Researcher: The target is an SCP2 sterol-binding domain-containing protein from Myxococcota: MSTPAEIFEKIAAKAAENPSEAHAVDAIFQFDITGDDGGTFVLNMKSDNGGNFLSREPNPNAVATITVDGADWSAMVAGELDPMQAFMGGKIKIDGDMTAAMKLPGLMKLAQ

The starting binder is an antibody Fv: VH: EVQLVESGGGLVQPGGSLRLSCAASGFTFSSYFMNWVRQAPGKGLEWVSYISDSGGVTYYADSVKGRFTISRDNAKNSLYLQMNSLRAEDTAVYYCARLYSKYKGGISFDHWGQGTLVTVSS VL: DIQLTQSPSSLSASVGDRVTITCQASQDINKYLNWYQQKPGKAPKLLIYDATSLETGVPSRFSGSGSGTDFTFTISSLQPEDIATYYCQQSGLFPPFTFGGGTKVEIK

Co-folded model of the target and the binder:
């Protein structure tokens, strides 16, 4: 039910409430959300980031770009779609640093 | 050139504690996720835990969750496993392993140490 | 959790024989399967990653095939130095990184 923007704004709000958990991720991720209400969302969870956790501008310093449909993203954040199953089924496409994407469950925890 | 050397194994009673170390050399340790994998005598391999490059993200197998703590000191090129509340089923050779992934690939453990034996017995 | 079933648990073959080991996943794991070799008393060594890709320095007699749930590891011509236990491993980006039970290969 939540739009992708609403979900990313919740993640950013939670990061602002507890920066130490966000900074444990210590990476910049770009999300290219496909489907209705999609678009570009950039989460800056770098340990030296003091403020702005969410941007809509593409970021060349993102360690990875994650492409996923908005419905699948929402289902994963809600705990309704297992991220391992989504990845194995090709619902999550990753370009860039593949090992950095192992930090994604930590990002999803922030939205929960 | 990549070297991983485990230490700290030994004989310990059930309920005891032990701390394993893995000394890394020949690569930029702080750039790699690191793992512990164990092998009970005469048995197969079991993944135990990993830790992210910066140390901020950790995961544990269900069999050890709450009892074991993985950590690292990037200034000392060292990986650690603190093992508490040890049980007989924790008896194994413990390997540290470097995690690597090729572009658009999954993970692999491309370098392993020689292992250190932990025996949990009364 | 993903379970990996290797078959057979052990085998004996002659030098020069073609050896085939299978690994079956409890669910679709795409291409994300590795094969390791472990010689007696030694640490495991990565041979094959992403189901089919040969690690640098690994002899070409080793190969892997399959995707989804059914994977095969092949030694095209068994050599004496190939005596080892072979393990498959789920290699997706998310734990647990489950191993198969192993296949012990011996020379008869």
């Amino acid at each position: 039910m939540s739009t992708p923007a609403e979900i990313f704004e919740k993640i950013a709000a939670k990061a602002a409430e507890n920066p130490s958990e966000a900074h444990a991720v210590d990476a910049i991720f770009q999300f290219d959300i496909t489907g209705d209400d999609g678009g570009t969302f950039v989460l800056n969870m770098k340990s030296d980031n003091g403020g702005n956790f969410l941007s809509r501008e593409p970021n060349p310093n993102a360690v990875a770009t994650i492409t996923v449909d908005g419905a699948d993203w929402s289902a994963m954040v809600a705990g309704e779609l297992d991220p391992m199953q989504a990845f194995m089924g090709g619902k999550i496409k990753i370009d860039g640093d593949m090992t950095a994407a192992m930090k994604l469950p930590g990002l999803m925890k922030l939205a929960q | 050139e990549v070297q991983l050397v485990e230490s700290g194994g030994g004989l310990v009673q059930p309920g005891g504690s032990l701390r394993l170390s893995c000394a890394a050399s020949g690569f930029t340790f702080s750039s790699y996720f690191m793992n512990w994998v164990r092998q009970a005598p005469g048995k197969g391999l079991e993944w135990v835990s990993y830790i992210s490059d910066s140390g901020g993200v950790t995961y544990y197998a269900d069999s050890v969750k709450g009892r074991f703590t993985i950590s690292r000191d990037n200034a000392k090129n060292s990986l650690y496993l603190q093992m508490n509340s040890l049980r007989a089923e924790d008896t194994a050779v413990y390997y540290c392993a470097r995690l690597y992934s090729k572009y658009k690939g999954g993970i692999s453990f491309d370098h392993w140490g020689q292992g250190t034996l932990v025996t949990v017995s009364s | 959790d993903i379970q990996l079933t290797q078959s057979p648990s052990s085998l004996s073959a002659s030098v020069g024989d073609r050896v085939t080991i299978t690994c079956q996943a409890s669910q679709d794991i795409n291409k994300y399967l590795n094969w390791y070799q472990q010689k007696p008393g030694k640490a495991p060594k990565l041979l094959i990653y992403d189901a089919t890709s040969l690690e640098t320095g690994v002899p070409s007699r080793f190969s892997g095939s399959g995707s989804g749930t059914d994977f095969t590891f092949t030694i095209s011509s068994l050599q004496p130095e190939d005596i080892a236990t072979y393990y498959c491993q789920q290699s997706g980006l998310f734990p647990p990184f489950t191993f198969g039970g192993g296949t012990k290969v011996e020379i008869k």

Where do they meet?

Modeller: Mainly on helical target surface. VH covers target T99, M102, K103 and P105, while VL covers a greasy patch around target M84, F87 and M88. Numbering is sequential along each chain, and binder residues carry VH or VL. None of these binders has been made or assayed, so structures and binding effects alike are predictions. Each round is compared with the parent, the best design so far.

Researcher: Suppose we introduce VH Y100→L. What happens to binding?

Modeller: Predicted binding stays put. Neither side chain at this CDR-H3 position makes lasting contact with the target. VH Y103 loses its hydrogen bond to target D95, apparently at little cost. The starting design remains the parent.

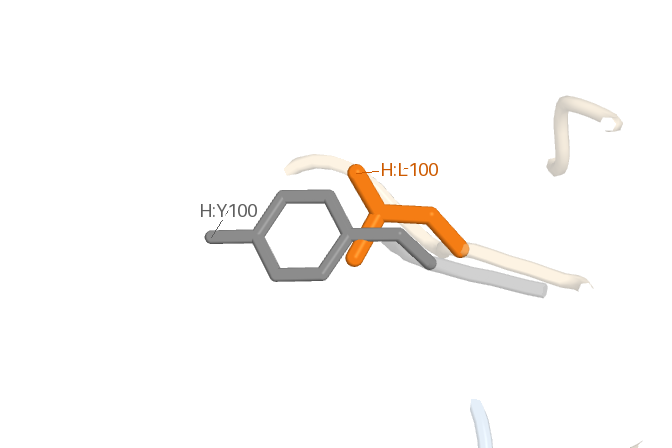
VH Y100→L, with the old side chain gray and the new one orange; target residues, blue in these close-ups, are too distant to appear. The close-ups each come from a single predicted structure, whose polar contacts are dashed; the text counts only contacts that most of the models share.

Researcher: What is your verdict on VL Y32→M + L93→I?

Modeller: Unfavourable; predicted binding drops. In CDR-L1, methionine keeps tyrosine's contacts with target F87 and M88. In CDR-L3, isoleucine keeps target F87 and M98 and adds A101. However, hydrogen bonds from VL N30 and VH Y103 disappear, and methionine may fit less snugly than a flat ring. Neither swap can be blamed alone.

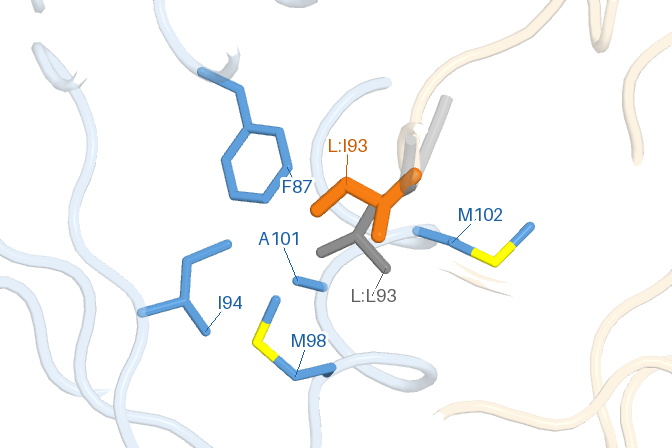
VL L93→I beside target F87, M98 and A101.

Researcher: Does VH L99→W + Y100→N make the binder less sticky?

Modeller: Yes, far less in the prediction, which finds no reliable binding arrangement. VH L99 in CDR-H3 rests against target T99 and M102, where tryptophan may be too bulky, though the asparagine could also contribute.

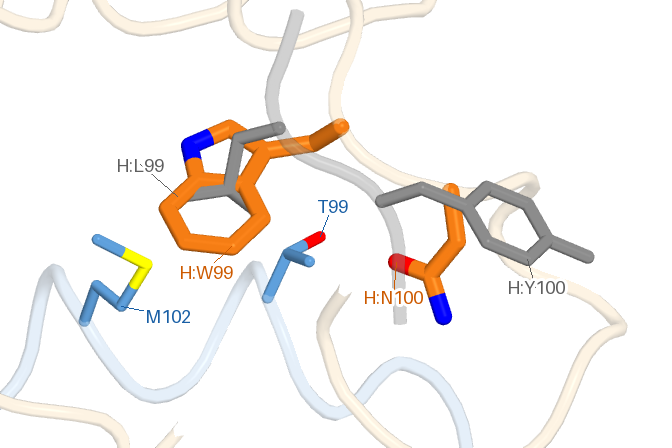
VH L99→W + Y100→N near target T99 and M102.

Researcher: With VL P96→Y, does the binder hold on more firmly?

Modeller: No, the expected grip is much weaker, and the docking becomes uncertain. This proline only grazes target M84, so contacts explain little. It may instead help shape CDR-L3.

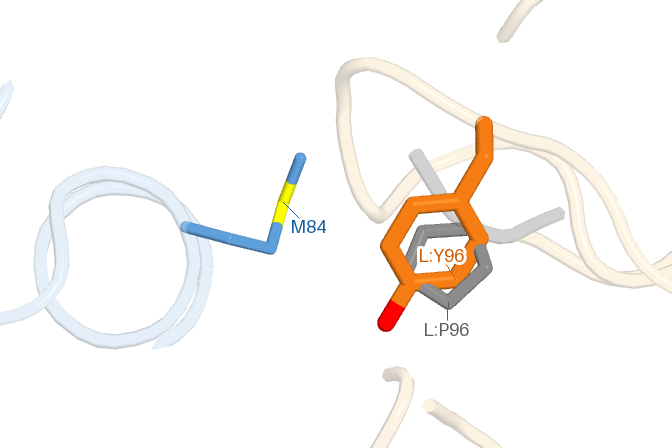
VL P96→Y near target M84.

Researcher: What happens if we introduce VH F33→D?

Modeller: Computed binding stays about level. The CDR-H1 phenylalanine lies against target T99, M102 and K103, whereas aspartate just brushes the first two. VH Y59 replaces VH Y50 in bonding to target M102's backbone, and VH S54 bonds to target A24's backbone, perhaps compensating. The parent is unchanged.

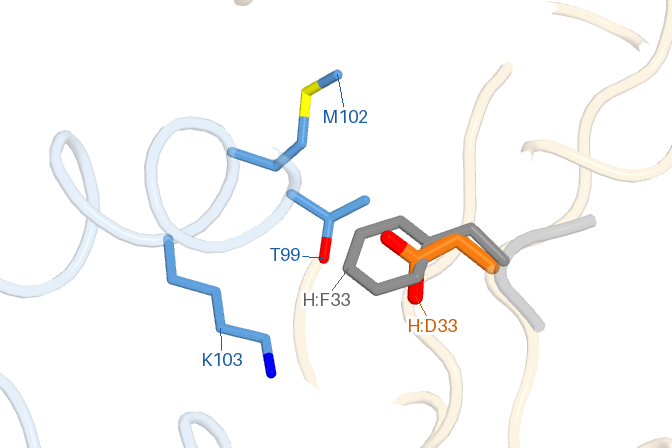
VH F33→D beside target T99, M102 and K103.

Researcher: How do you judge VH V57→I?

Modeller: Favourable; predicted binding rises. Valine in CDR-H2 touches target K103, while isoleucine reaches target A24 and V25. Its extra carbon plausibly buries more of these small hydrophobic side chains. This becomes the parent.

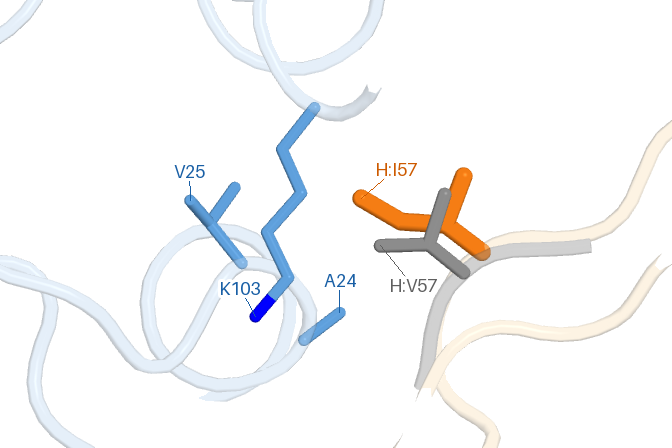
VH V57→I beside target A24, V25 and K103.

Researcher: Is the binder less sticky with VH F33→H?

Modeller: No, it is predicted to be stickier. Histidine gives up phenylalanine's contacts with target M102 and K103 but hydrogen-bonds to target T99 while still resting against it. A polar ring seems to suit that threonine. VH Y59 also gains a bond to target M102's backbone. The swap joins VH I57 in the parent.

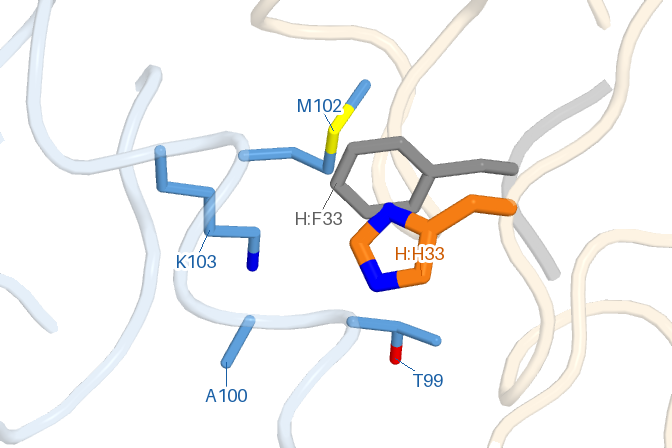
VH F33→H beside target T99, M102 and K103.

Researcher: Would VH S101→I + VL G92→M give a firmer hold?

Modeller: No, a far weaker one is expected, with no dependable complex. The CDR-H3 serine sits against target M98, and the CDR-L3 glycine skims target M84 and M88. Both replacements add bulk, so either may crowd the interface.

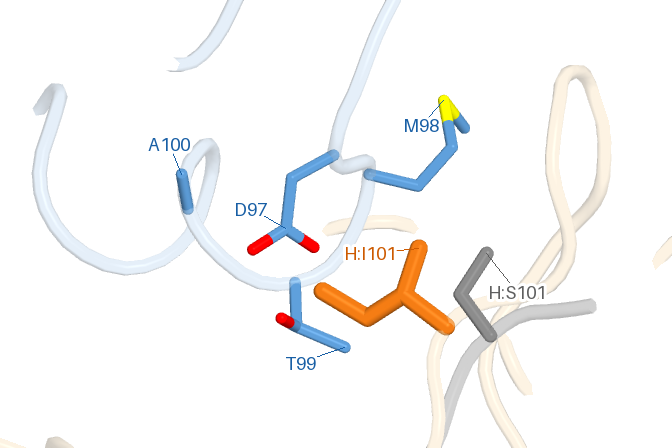
VH S101→I, laid onto the parent's pose, near target D97, M98 and T99.

Researcher: Say we introduce VH I107→W. How does binding respond?

Modeller: Predicted binding falls sharply, and the binder cannot be placed with confidence. This CDR-H3 isoleucine nestles against target M98 and T99, probably leaving too little room for an indole.

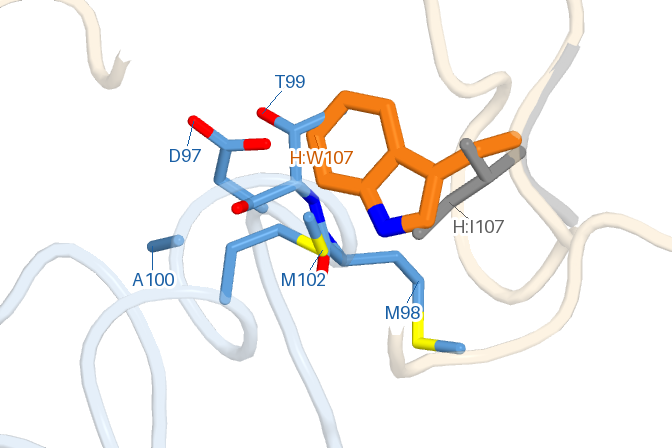
VH I107→W, laid onto the parent's pose, near target M98, T99 and M102.

Researcher: What verdict does VH S54→D get?

Modeller: Strongly unfavourable in the prediction. The CDR-H2 serine touches target D26, while aspartate instead forms a salt bridge with target K103. Meanwhile VH I57 leaves target A24, and VH Y59 loses target M102. A negative charge near target D26 may displace the loop, costing more than the salt bridge returns.

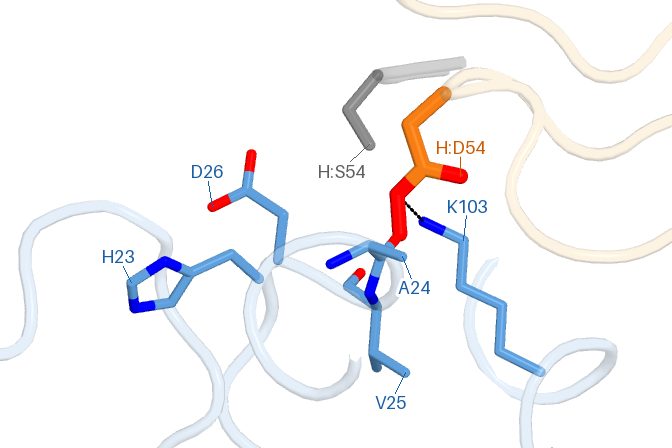
VH S54→D among target A24, D26 and K103.

Researcher: Does VH H33→S reduce stickiness?

Modeller: Yes, predicted binding weakens. Serine scarcely reaches target T99, losing histidine's hydrogen bond and close fit. Since aspartate roughly matches phenylalanine here, size alone is unlikely to decide things; histidine seems to combine reach with polarity.

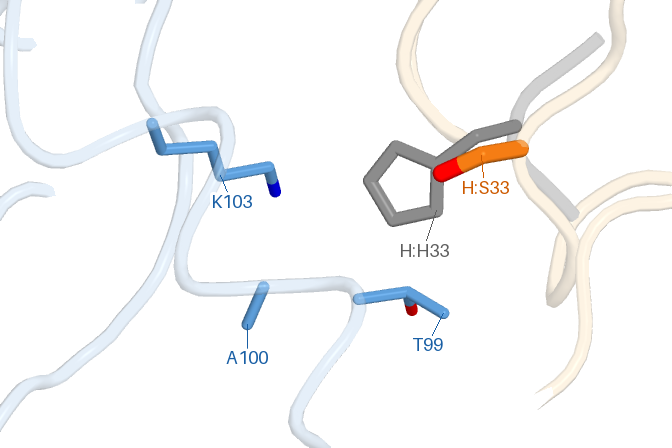
VH H33→S beside target T99 and K103.

Researcher: Does VH G56→V + I57→M tighten the grip?

Modeller: No, the modelled grip is far looser. Valine improves on glycine's faint contact with target A24, but methionine abandons that residue and only grazes target G106. VH S54 loses target D26, and VH Y59 loses target M102. Either swap could be unsettling CDR-H2.

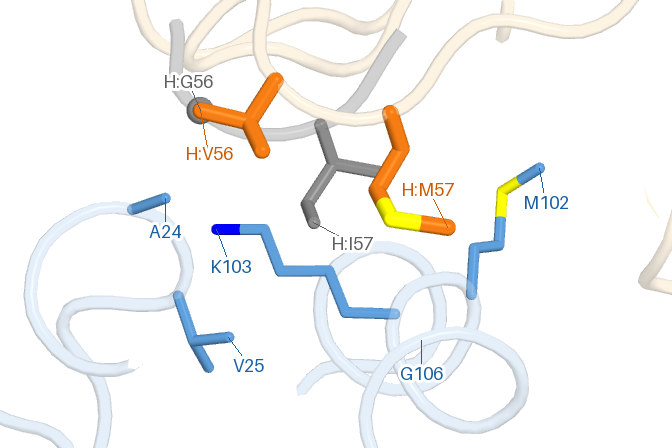
VH G56→V + I57→M near target A24, V25 and G106.

Researcher: And if we introduce VH I57→W + VL F94→Q?

Modeller: Predicted binding drops steeply, with no trustworthy docking. Tryptophan may overfill the space by target A24. Glutamine puts a polar group where the CDR-L3 phenylalanine meets hydrophobic target P83, M84, M102 and P105. Their effects cannot be separated.

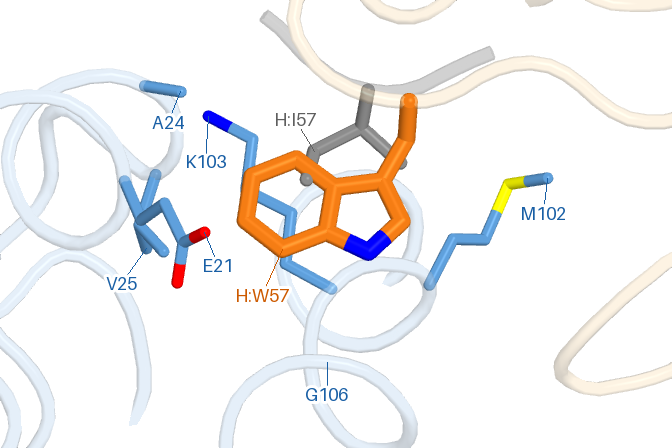
VH I57→W near target A24, V25 and K103.

Researcher: What is the verdict on VH S54→N + VL L93→P?

Modeller: Favourable; computed binding goes up. Asparagine trades serine's contact with target D26 for hydrogen bonds to the backbone of target H23 and A24. Unlike aspartate, its neutral amide can donate to carbonyls. Proline keeps target F87 and exchanges target I94 and A101 for M98, perhaps also stiffening CDR-L3. VH Y59 gains target P105 and a bond to target G106's backbone. Credit belongs to the pair, and both enter the parent.

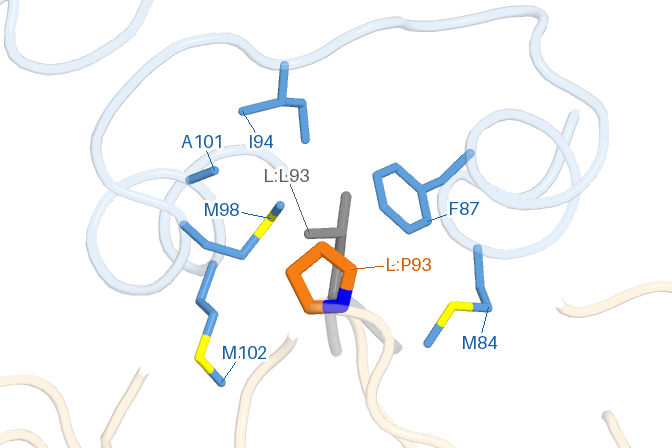
VL L93→P beside target F87, I94 and M98.

Researcher: Does VL G92→E + F97→M leave the binder less sticky?

Modeller: Yes, much less by prediction, and the binder shifts on the target. In CDR-L3, glycine lightly touches target M84, F87 and M88, and phenylalanine leans on target M102. Neither replacement keeps a stable contact, and VH N54 and VH Y59 lose backbone bonds. Charge beside the greasy patch, the missing ring, or both may be responsible.

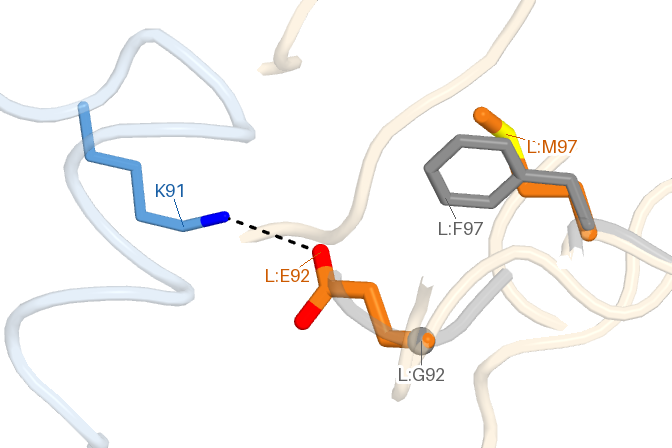
VL G92→E + F97→M near target K91, with the parent laid onto the new pose.

Researcher: Would VL F94→R hold the target more firmly?

Modeller: No, far less firmly in the prediction, which settles on no convincing complex. Phenylalanine fills a hydrophobic pocket of target P83, M84, F87, I94, L104 and P105. Arginine would probably lose that fit and bury a charge.

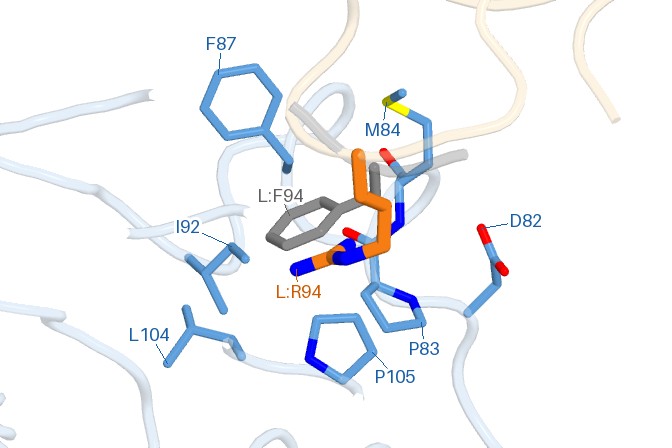
VL F94→R, laid onto the parent's pose, among target P83, M84, F87, L104 and P105.

Researcher: Which design comes out best overall?

Modeller: The one carrying VH F33→H + S54→N + V57→I + VL L93→P. Its modelled interface is confident, and its predicted binding is far better than the start's: VH: EVQLVESGGGLVQPGGSLRLSCAASGFTFSSYHMNWVRQAPGKGLEWVSYISDNGGITYYADSVKGRFTISRDNAKNSLYLQMNSLRAEDTAVYYCARLYSKYKGGISFDHWGQGTLVTVSS VL: DIQLTQSPSSLSASVGDRVTITCQASQDINKYLNWYQQKPGKAPKLLIYDATSLETGVPSRFSGSGSGTDFTFTISSLQPEDIATYYCQQSGPFPPFTFGGGTKVEIK

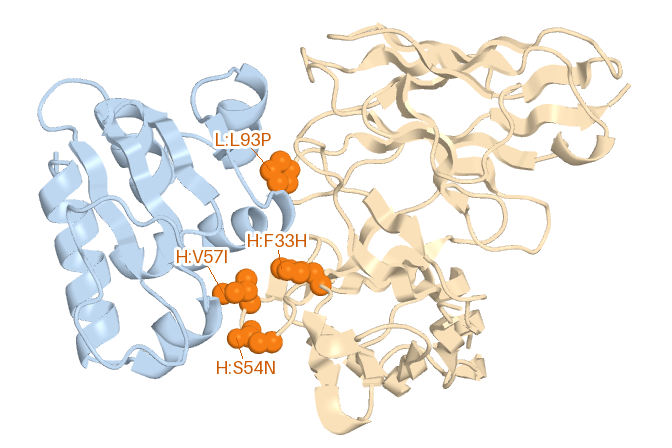
The final complex, with the target pale blue, the binder pale orange and the changed side chains as orange spheres.

Researcher: So what does this target want from a binder?

Modeller: The predictions favour a hydrophobic centre with well-placed polar groups around it. VL F94 supplies a ring for the pocket, VL Y32 and VL P93 cover target F87, and VL F97 and VH L99 meet target M102. VH I57 offers a medium, branched side chain to target A24 and V25.

Histidine is favoured at VH 33 beside target T99, although its hydrogen bond is absent from the final model. The neutral VH N54 and VH Y59 bond to target backbone, while VH D53 pairs with target K103.

The predictions disfavour arginine at VL 94, aspartate at VH 54, serine at VH 33, tryptophan at VH 107 and tyrosine at VL 96. Enlarging VL G92, VH G56, VH L99 or VH S101 also looks risky, though that evidence comes only from paired swaps.